# Minibinder substitutions against an S-type phycobiliprotein lyase

The target was an S-type phycobiliprotein (PBP) lyase from unclassified Caudoviricetes.

Target sequence: MKPVEMTTEFTVSEGEFGNQFVVEWTGQTEGTMELTLVGSHLHRSRDYFGDGAHGSDIEMIDDDTMVLRTEYDGMRVREEIRLLESDSCRLRQTIGIDTKTGKVRLVGQYYEERTP

Starting binder sequence: MKIEDLRRFLFDNWRSAPLVAKELDDDDDDDFEIVYIIEFENLKGHEITILVVVIVRTDDNDEIFVQVKIKIIK

Here is the predicted structure of the unmutated complex.
């Protein structure tokens, strides 16, 4: 059991344009971010965590699994998002690889549930 | 890429709980294998057990293979 105080609440909704999304979150940190989809690349219109706003390349590896690949700050980050339980929850796996050494630097596993 | 897929995966309200989050030192091998047995209580109060197997390989072509197997055990 992971402590509940470590949880983050996310809201993702339509932005001003049909290919734009607004992400808002609260928890240990708070913020908002605008994303724009162009082809299979998800651009960030604002860099919340620092300079050099990088987007993510999106790939569907099966009908229920999406992979996001982002490269920044010397690290390649792969996130795999798998929908479960009739889309009521998803499992997110984050792996960051140091681009110079090829070693795993970051491992994260997150359980995410759809809320009302 | 279809916009409807992005909506299906990302839209609406979500509560995210970290099950594992860690940074690793440079002393690891090129191959990496971790097995997690993770138990938690969902928003409906049900106990859920997840077995996660992560295998990361940086074989001969600098390709990275990540295999995730998830089994929900109630």
């Amino acid at each position: 059991m992971k402590p509940v105080e470590m949880t983050t609440e996310f809201t993702v909704s339509e932005g001003e344009f049909g290919n734009q999304f607004v992400v808002e979150w609260t928890g240990q940190t708070e913020g908002t971010m605008e994303l724009t989809l162009v082809g299979s690349h998800l651009h960030r219109s604002r860099d919340y965590f620092g300079d050099g706003a990088h987007g993510s390349d999106i790939e569907m590896i099966d009908d229920d699994t999406m992979v996001l690949r982002t490269e920044y700050d010397g690290m390649r980050v792969r996130e795999e998002i798998r929908l479960l339980e009739s889309d009521s929850c998803r499992l997110r796996q984050t792996i960051g690889i140091d681009t110079k050494t090829g070693k795993v630097r970051l491992v994260g596993q997150y359980y995410e549930e759809r809320t009302p | 890429m279809k916009i409807e897929d992005l909506r299906r995966f990302l839209f609406d309200n979500w509560r995210s709980a970290p099950l594992v989050a860690k940074e690793l030192d440079d002393d690891d091998d090129d191959d990496f294998e971790i097995v997690y047995i993770i138990e938690f209580e969902n928003l409906k109060g049900h106990e859920i057990t997840i077995l996660v197997v992560v295998i990361v390989r940086t074989d001969d072509n600098d390709e990275i293979f990540v295999q995730v197997k998830i089994k929900i055990i109630k």

All structures and binding effects described here were computed, not measured in a laboratory.

## The helix and first strand

The model suggested that Asn13Lys left affinity for the target about where it was. In the binder's first strand, Asn13 had hydrogen-bonded to target Thr11 and the backbone of Pro116. Lysine gave up those bonds but lay against target Thr11 and kept the backbone pairing with Thr115, which may have been enough to compensate. The starting design remained the baseline.

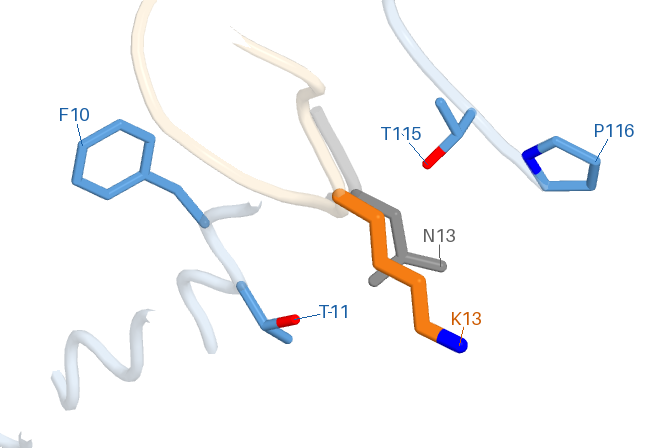
Asn13Lys, with the old side chain in gray, the new one in orange, and target Phe10, Thr11, Thr115 and Pro116 in blue. Only one of the repeated predictions is pictured each time, with dashes for its possible hydrogen bonds; some don't hold up in repeat predictions, and the text doesn't count them.

Ile3Met was expected to leave binding essentially as it was. In the binder's helix, isoleucine had touched target Phe21 and Leu37, while methionine touched Asn19 and Leu37. Either hydrophobic side chain seemed acceptable here, and the baseline kept isoleucine.

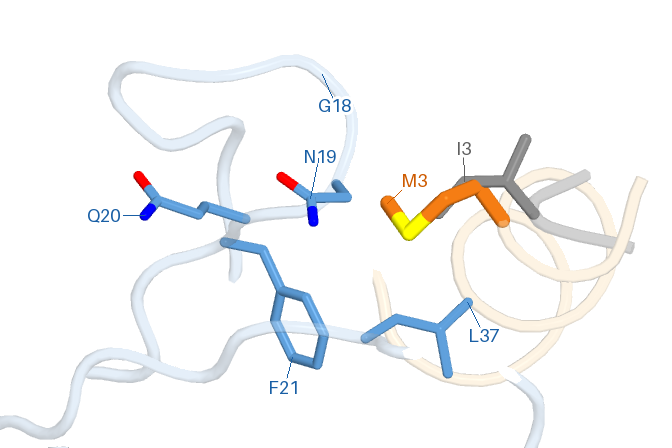
Ile3Met beside target Asn19, Phe21 and Leu37.

Ala17Val, in the binder's first strand, was predicted to favor binding. Alanine had offered only a backbone hydrogen bond to target Tyr111. Valine preserved it and also reached target Pro3, Val4 and Thr7, so the gain plausibly came from covering a largely nonpolar patch. This candidate became the baseline.

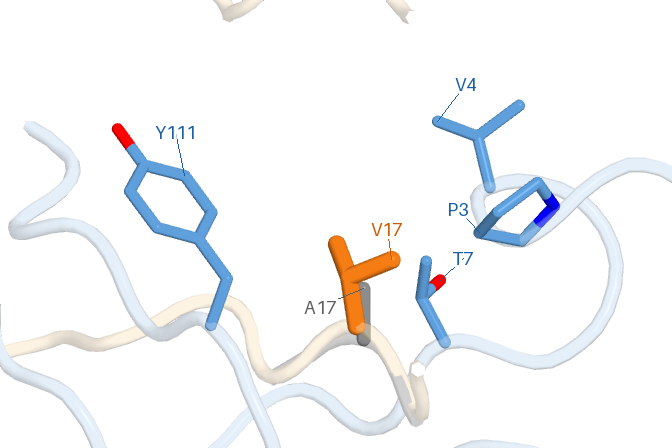
Ala17Val with target Pro3, Val4, Thr7 and Tyr111.

## The acidic loop and second strand

Predicted affinity for Asp26Tyr was classed as compromised. In the baseline, this binder loop aspartate sat near the like charge of target Asp98. Tyrosine removed that pairing but only grazed target Lys103 and Val104, and binder Leu24 lost its packing against target Arg105. The ring may have disturbed its neighbors without finding a place of its own, and it was not kept.

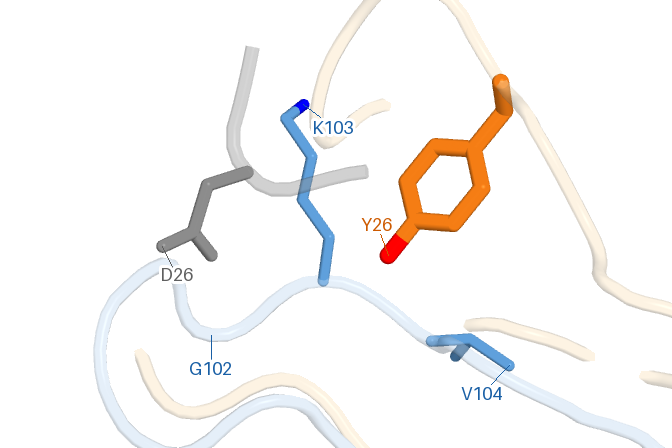
Asp26Tyr near target Gly102, Lys103 and Val104, with the old binder laid onto the new pose.

The computed verdict on Ile38Pro was that it destabilized binding. Isoleucine in the binder's second strand had rested on target Pro3, whereas proline made no lasting contact. Binder Val17 also lost touch with target Pro3 and Thr7. Proline lacks a backbone amide hydrogen and may have distorted the sheet around this patch. Ile38 stayed.

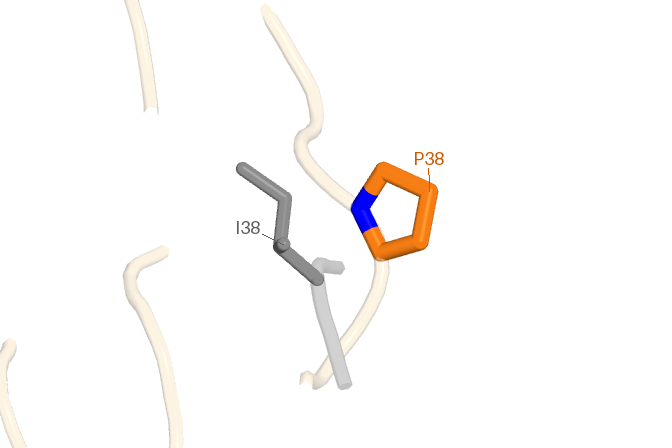
Ile38Pro, with the old binder laid onto the new pose and no target residue close enough to be drawn.

## The helix pocket and the sheet

Under Asp5Ser + Phe9His, the interface was predicted to become weaker. Both positions lay in the binder's helix. Serine lost the aspartate's contact with target Met60. Phe9 had occupied a pocket formed by target Met60, Asp64, Thr65, Met66, Ile81 and Leu83. Histidine kept all but Ile81 and added a hydrogen bond to the backbone of target Asp63. A polar ring may have suited these mostly hydrophobic surroundings less well, but neither substitution was tested alone. Both were dropped.

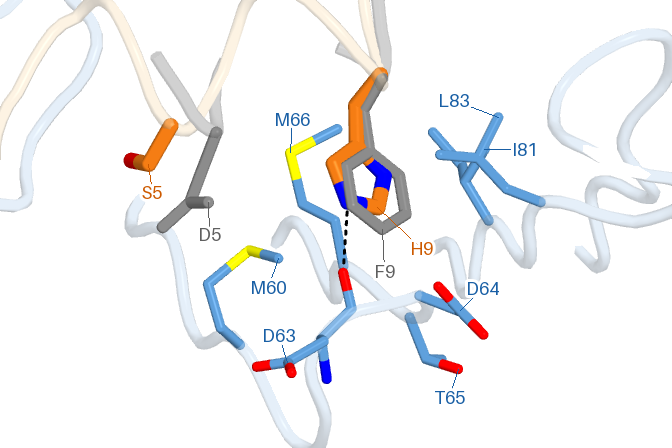
Asp5Ser + Phe9His with target Met60, Asp63, Met66, Ile81 and Leu83.

According to the model, Val68Pro left affinity roughly unchanged. This position in the binder's fourth strand traded a contact with target Leu91 for one with Gln93, while other binder residues gained packing on target Val107 and Gln109. Proline appeared tolerable in this strand, but the baseline stood.

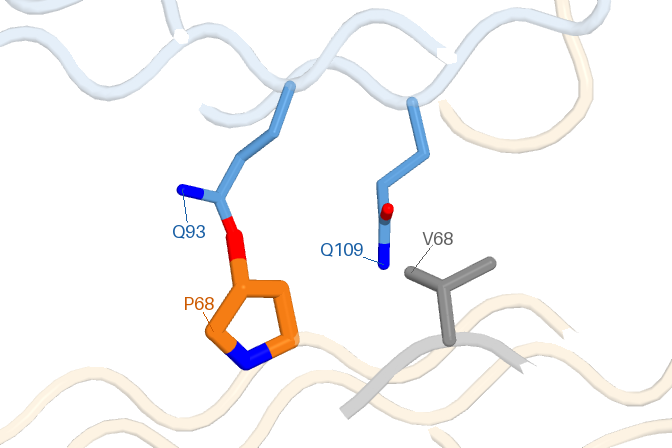
Val68Pro near target Gln93 and Gln109, with the old binder laid onto the new pose.

Phe9Tyr + Pro18Tyr was expected to weaken binding. In the helix pocket, binder Tyr9 hydrogen-bonded to the backbones of target Asp63 and Thr65 but no longer reached Ile81. In the first strand, binder Tyr18 kept proline's contacts with target Met6 and Tyr110 and added a backbone bond to Met6. The new bonds may not have repaid the cost of burying a hydroxyl, although the loss could not be assigned to either substitution. Neither was retained.

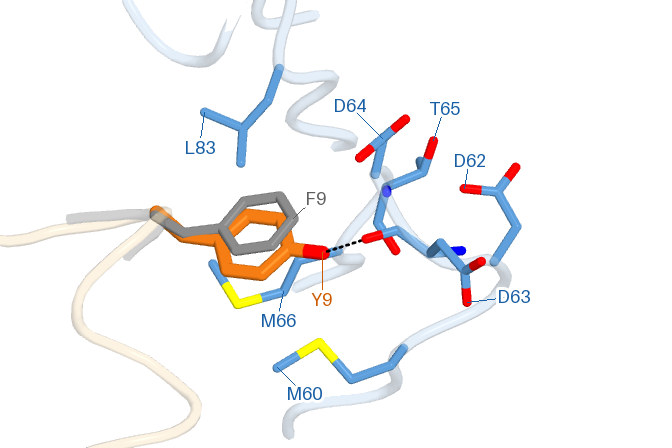
Phe9Tyr among target Met60, Asp63, Thr65, Met66 and Leu83.

Trp14Arg, in the binder's first strand, strongly disfavored binding in the prediction. Tryptophan had paired its backbone with target Phe10 and nestled against Cys89, Arg90, Glu112, Glu113 and Arg114. Arginine still touched target Phe10 and formed a salt bridge with Glu112, but it lost the backbone bond and sat near the positive charge of Arg90. Binder Phe11 also came away from target Val12, Ser13 and Glu14. The broad indole ring apparently anchored this whole stretch, and the baseline kept it.

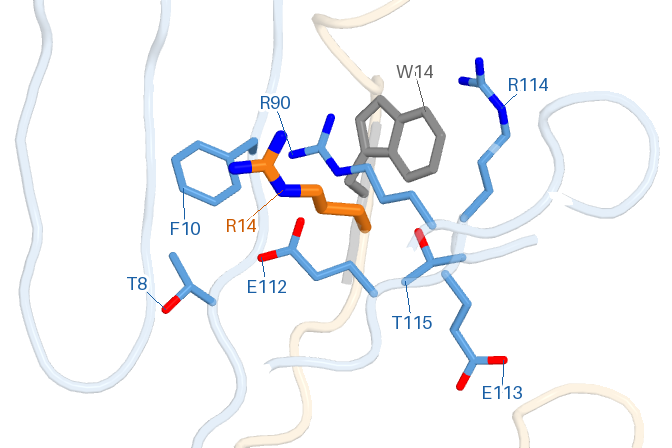
Trp14Arg with target Phe10, Arg90, Glu112, Glu113 and Arg114.

For Asn13Lys + Val68Leu, predicted affinity fell in the improved class. Binder Lys13 again exchanged asparagine's side-chain hydrogen bonds for packing on target Thr11. In the fourth strand, valine had touched target Leu91, while leucine lay against Gln93 and hydrogen-bonded to it through its own backbone. Binder Val53 and Val54 gained contacts with target Gln109, and binder Ser16 bonded to target Arg92. The earlier neutral result for Asn13Lys pointed toward leucine or the combination, but Val68Leu was never tested alone. Both substitutions joined Ala17Val in the baseline.

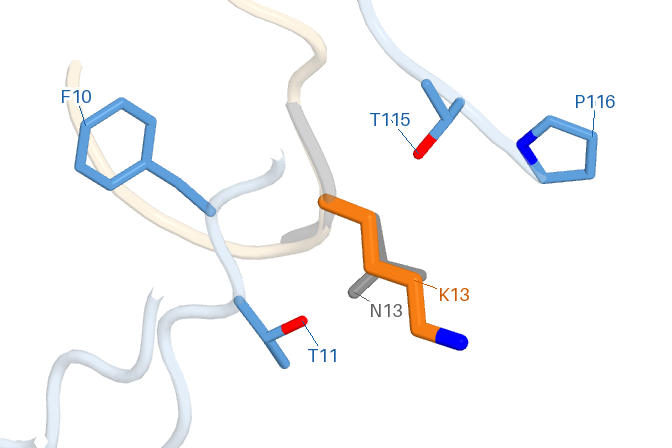
Asn13Lys beside target Phe10, Thr11, Thr115 and Pro116.

Lys74Tyr was judged destabilizing for binding in the computation. The binder's terminal lysine had no persistent contact in this baseline, whereas tyrosine touched and hydrogen-bonded to target Glu85. That local gain did not explain the result. The cause may have lain elsewhere, since binder Val17 lost target Val4, and binder Val53 and Val54 lost target Gln109. The candidate was set aside.

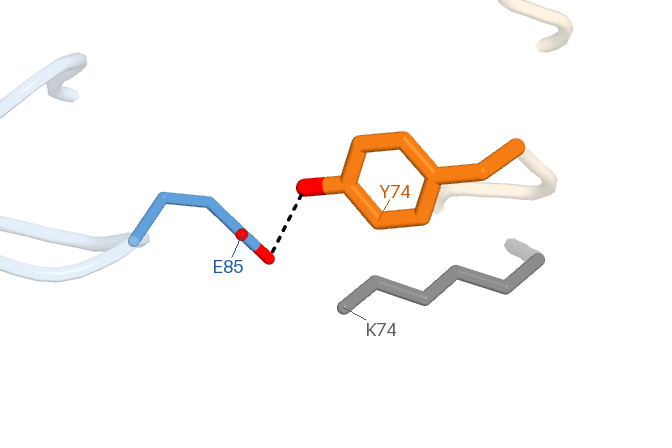
Lys74Tyr next to target Glu85.

## The first strand, helix and loops

With Phe9Lys + Val20Lys, the modelled interface became far weaker. Binder Lys9 kept the pocket contacts of phenylalanine and bonded to the backbone of target Asp63, but it brought a charge among Met60, Met66 and Leu83. In the first strand, binder Val20 had packed and paired its backbone with target Gln109, while Lys20 held no stable contact. Burying a charge, losing the strand pairing or both could have been responsible. The baseline was unchanged.

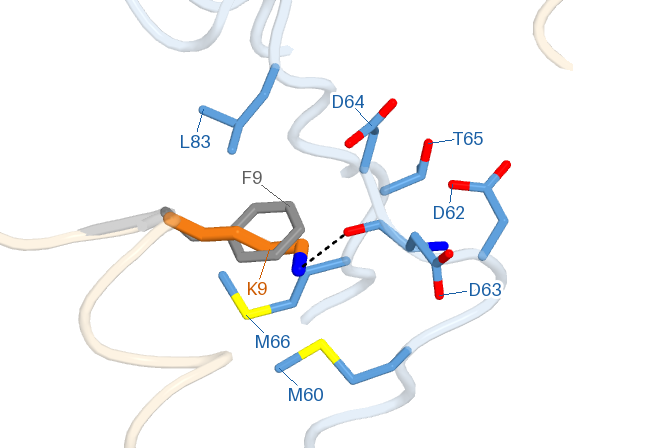
Phe9Lys among target Met60, Asp63, Asp64, Met66 and Leu83.

The model indicated that Leu19Ile left affinity far lower than before. Leucine in the binder's first strand had contacted target Gln109, Tyr110 and Tyr111. Isoleucine kept the backbone bond to target Gln109 and most of the packing, but lost Tyr110. The bonds from binder Ser16 to target Arg92 and from binder Val53 to target Gln109 also disappeared. Branching closer to the backbone may have spoiled a close fit, though the contacts only partly explained so large a drop. Leucine was retained.

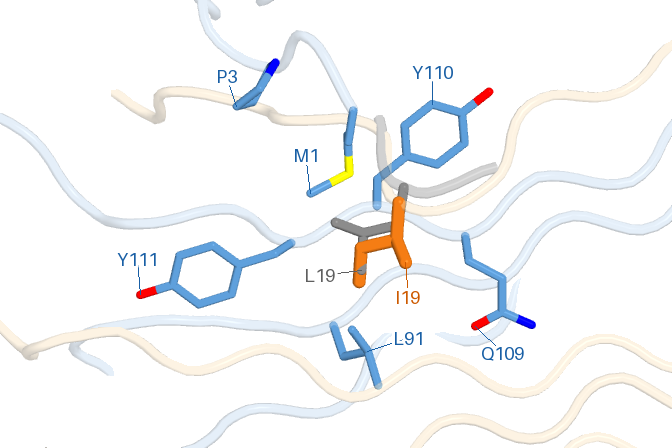
Leu19Ile with target Pro3, Leu91, Gln109, Tyr110 and Tyr111.

Trp14Glu + Ala21Tyr was expected to reduce binding. In the first strand, binder Glu14 formed a salt bridge with target Arg90 but sat near the like charge of Glu112, the reverse of arginine's situation. Tryptophan's broad packing was lost, and the backbone bond shifted from target Phe10 to Thr8. Binder Tyr21 leaned on target Leu106, where alanine had only brushed Val107 and Tyr110. Losing tryptophan was a plausible cause, but the two effects were not separated. Neither substitution was carried forward.

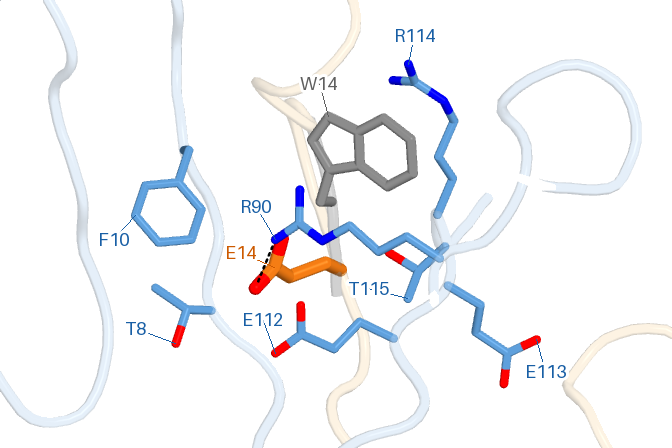
Trp14Glu with target Thr8, Phe10, Arg90 and Glu112.

Leu6Asp + Asp12Arg, in the binder's helix and the following loop, was predicted to disfavor binding severely. Leu6 had rested on target Leu37 and Ile58, and binder Asp12 had paired its backbone with target Val12. The candidate could not be placed reliably on the target, so its new contacts were unknown. An acid facing a hydrophobic patch, or an arginine near target Arg114, might each have been costly. The pair was discarded.

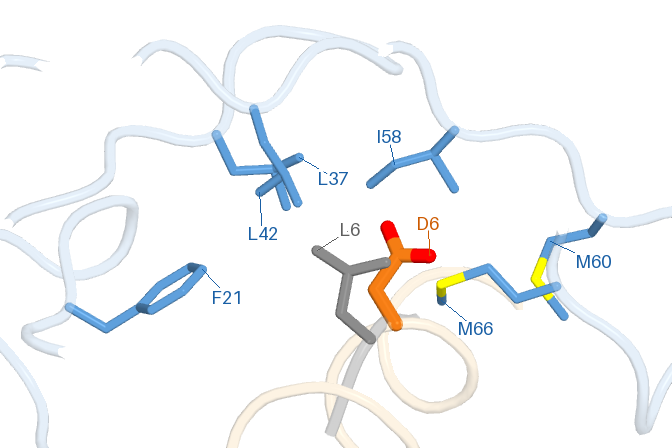
Leu6Asp with target Phe21, Leu37, Ile58, Met60 and Met66.

Predicted affinity for Asp30Pro was classed as improved. Aspartate in the binder's acidic loop had packed against target Lys103 and formed a salt bridge with it, while proline made no sustained contact. The contacts therefore did not explain the gain, although proline may have stiffened the loop or eased its crowding of negative charge. This candidate became the baseline.

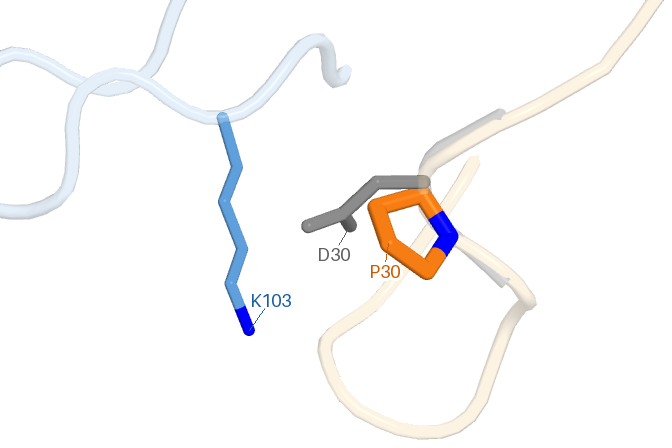
Asp30Pro near target Lys103.

## The whole interface

The best design carried Asn13Lys + Ala17Val + Asp30Pro + Val68Leu. It was predicted to bind far better than the starting design, and its interface was modelled with confidence.

Final binder sequence: MKIEDLRRFLFDKWRSVPLVAKELDDDDDPDFEIVYIIEFENLKGHEITILVVVIVRTDDNDEIFVQLKIKIIK

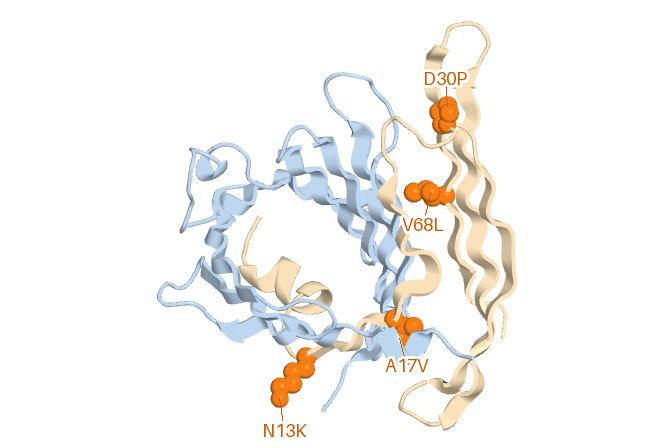
The final complex, with the target in pale blue, the binder in pale orange, and side chains that differ from the start as orange spheres.

The predictions favored a binder whose first strand paired with the target's backbone at Thr8 and Phe10 and along Arg105 to Thr115. On that strand they preferred tryptophan at position 14, against the opposite charges of target Arg90 and Glu112, and leucine at 19, where even isoleucine fared much worse. Branched hydrophobic residues at binder positions 17 and 38 covered the patch around target Pro3.

Less directly, paired substitutions supported nonpolar side chains at binder Leu6 and Phe9 in the helix, at Val20 against target Gln109, and at binder Leu68 against target Gln93. Binder position 3 accepted isoleucine or methionine, and position 13 accepted asparagine or lysine. Proline was favored at loop position 30, tolerated at 68 and disfavored at 38.

The predictions argued against placing charged or polar groups at the binder's hydrophobic anchors, and against tyrosine at positions 26 and 74. A new hydrogen bond or salt bridge was no assurance of better predicted binding when existing packing was lost along the way.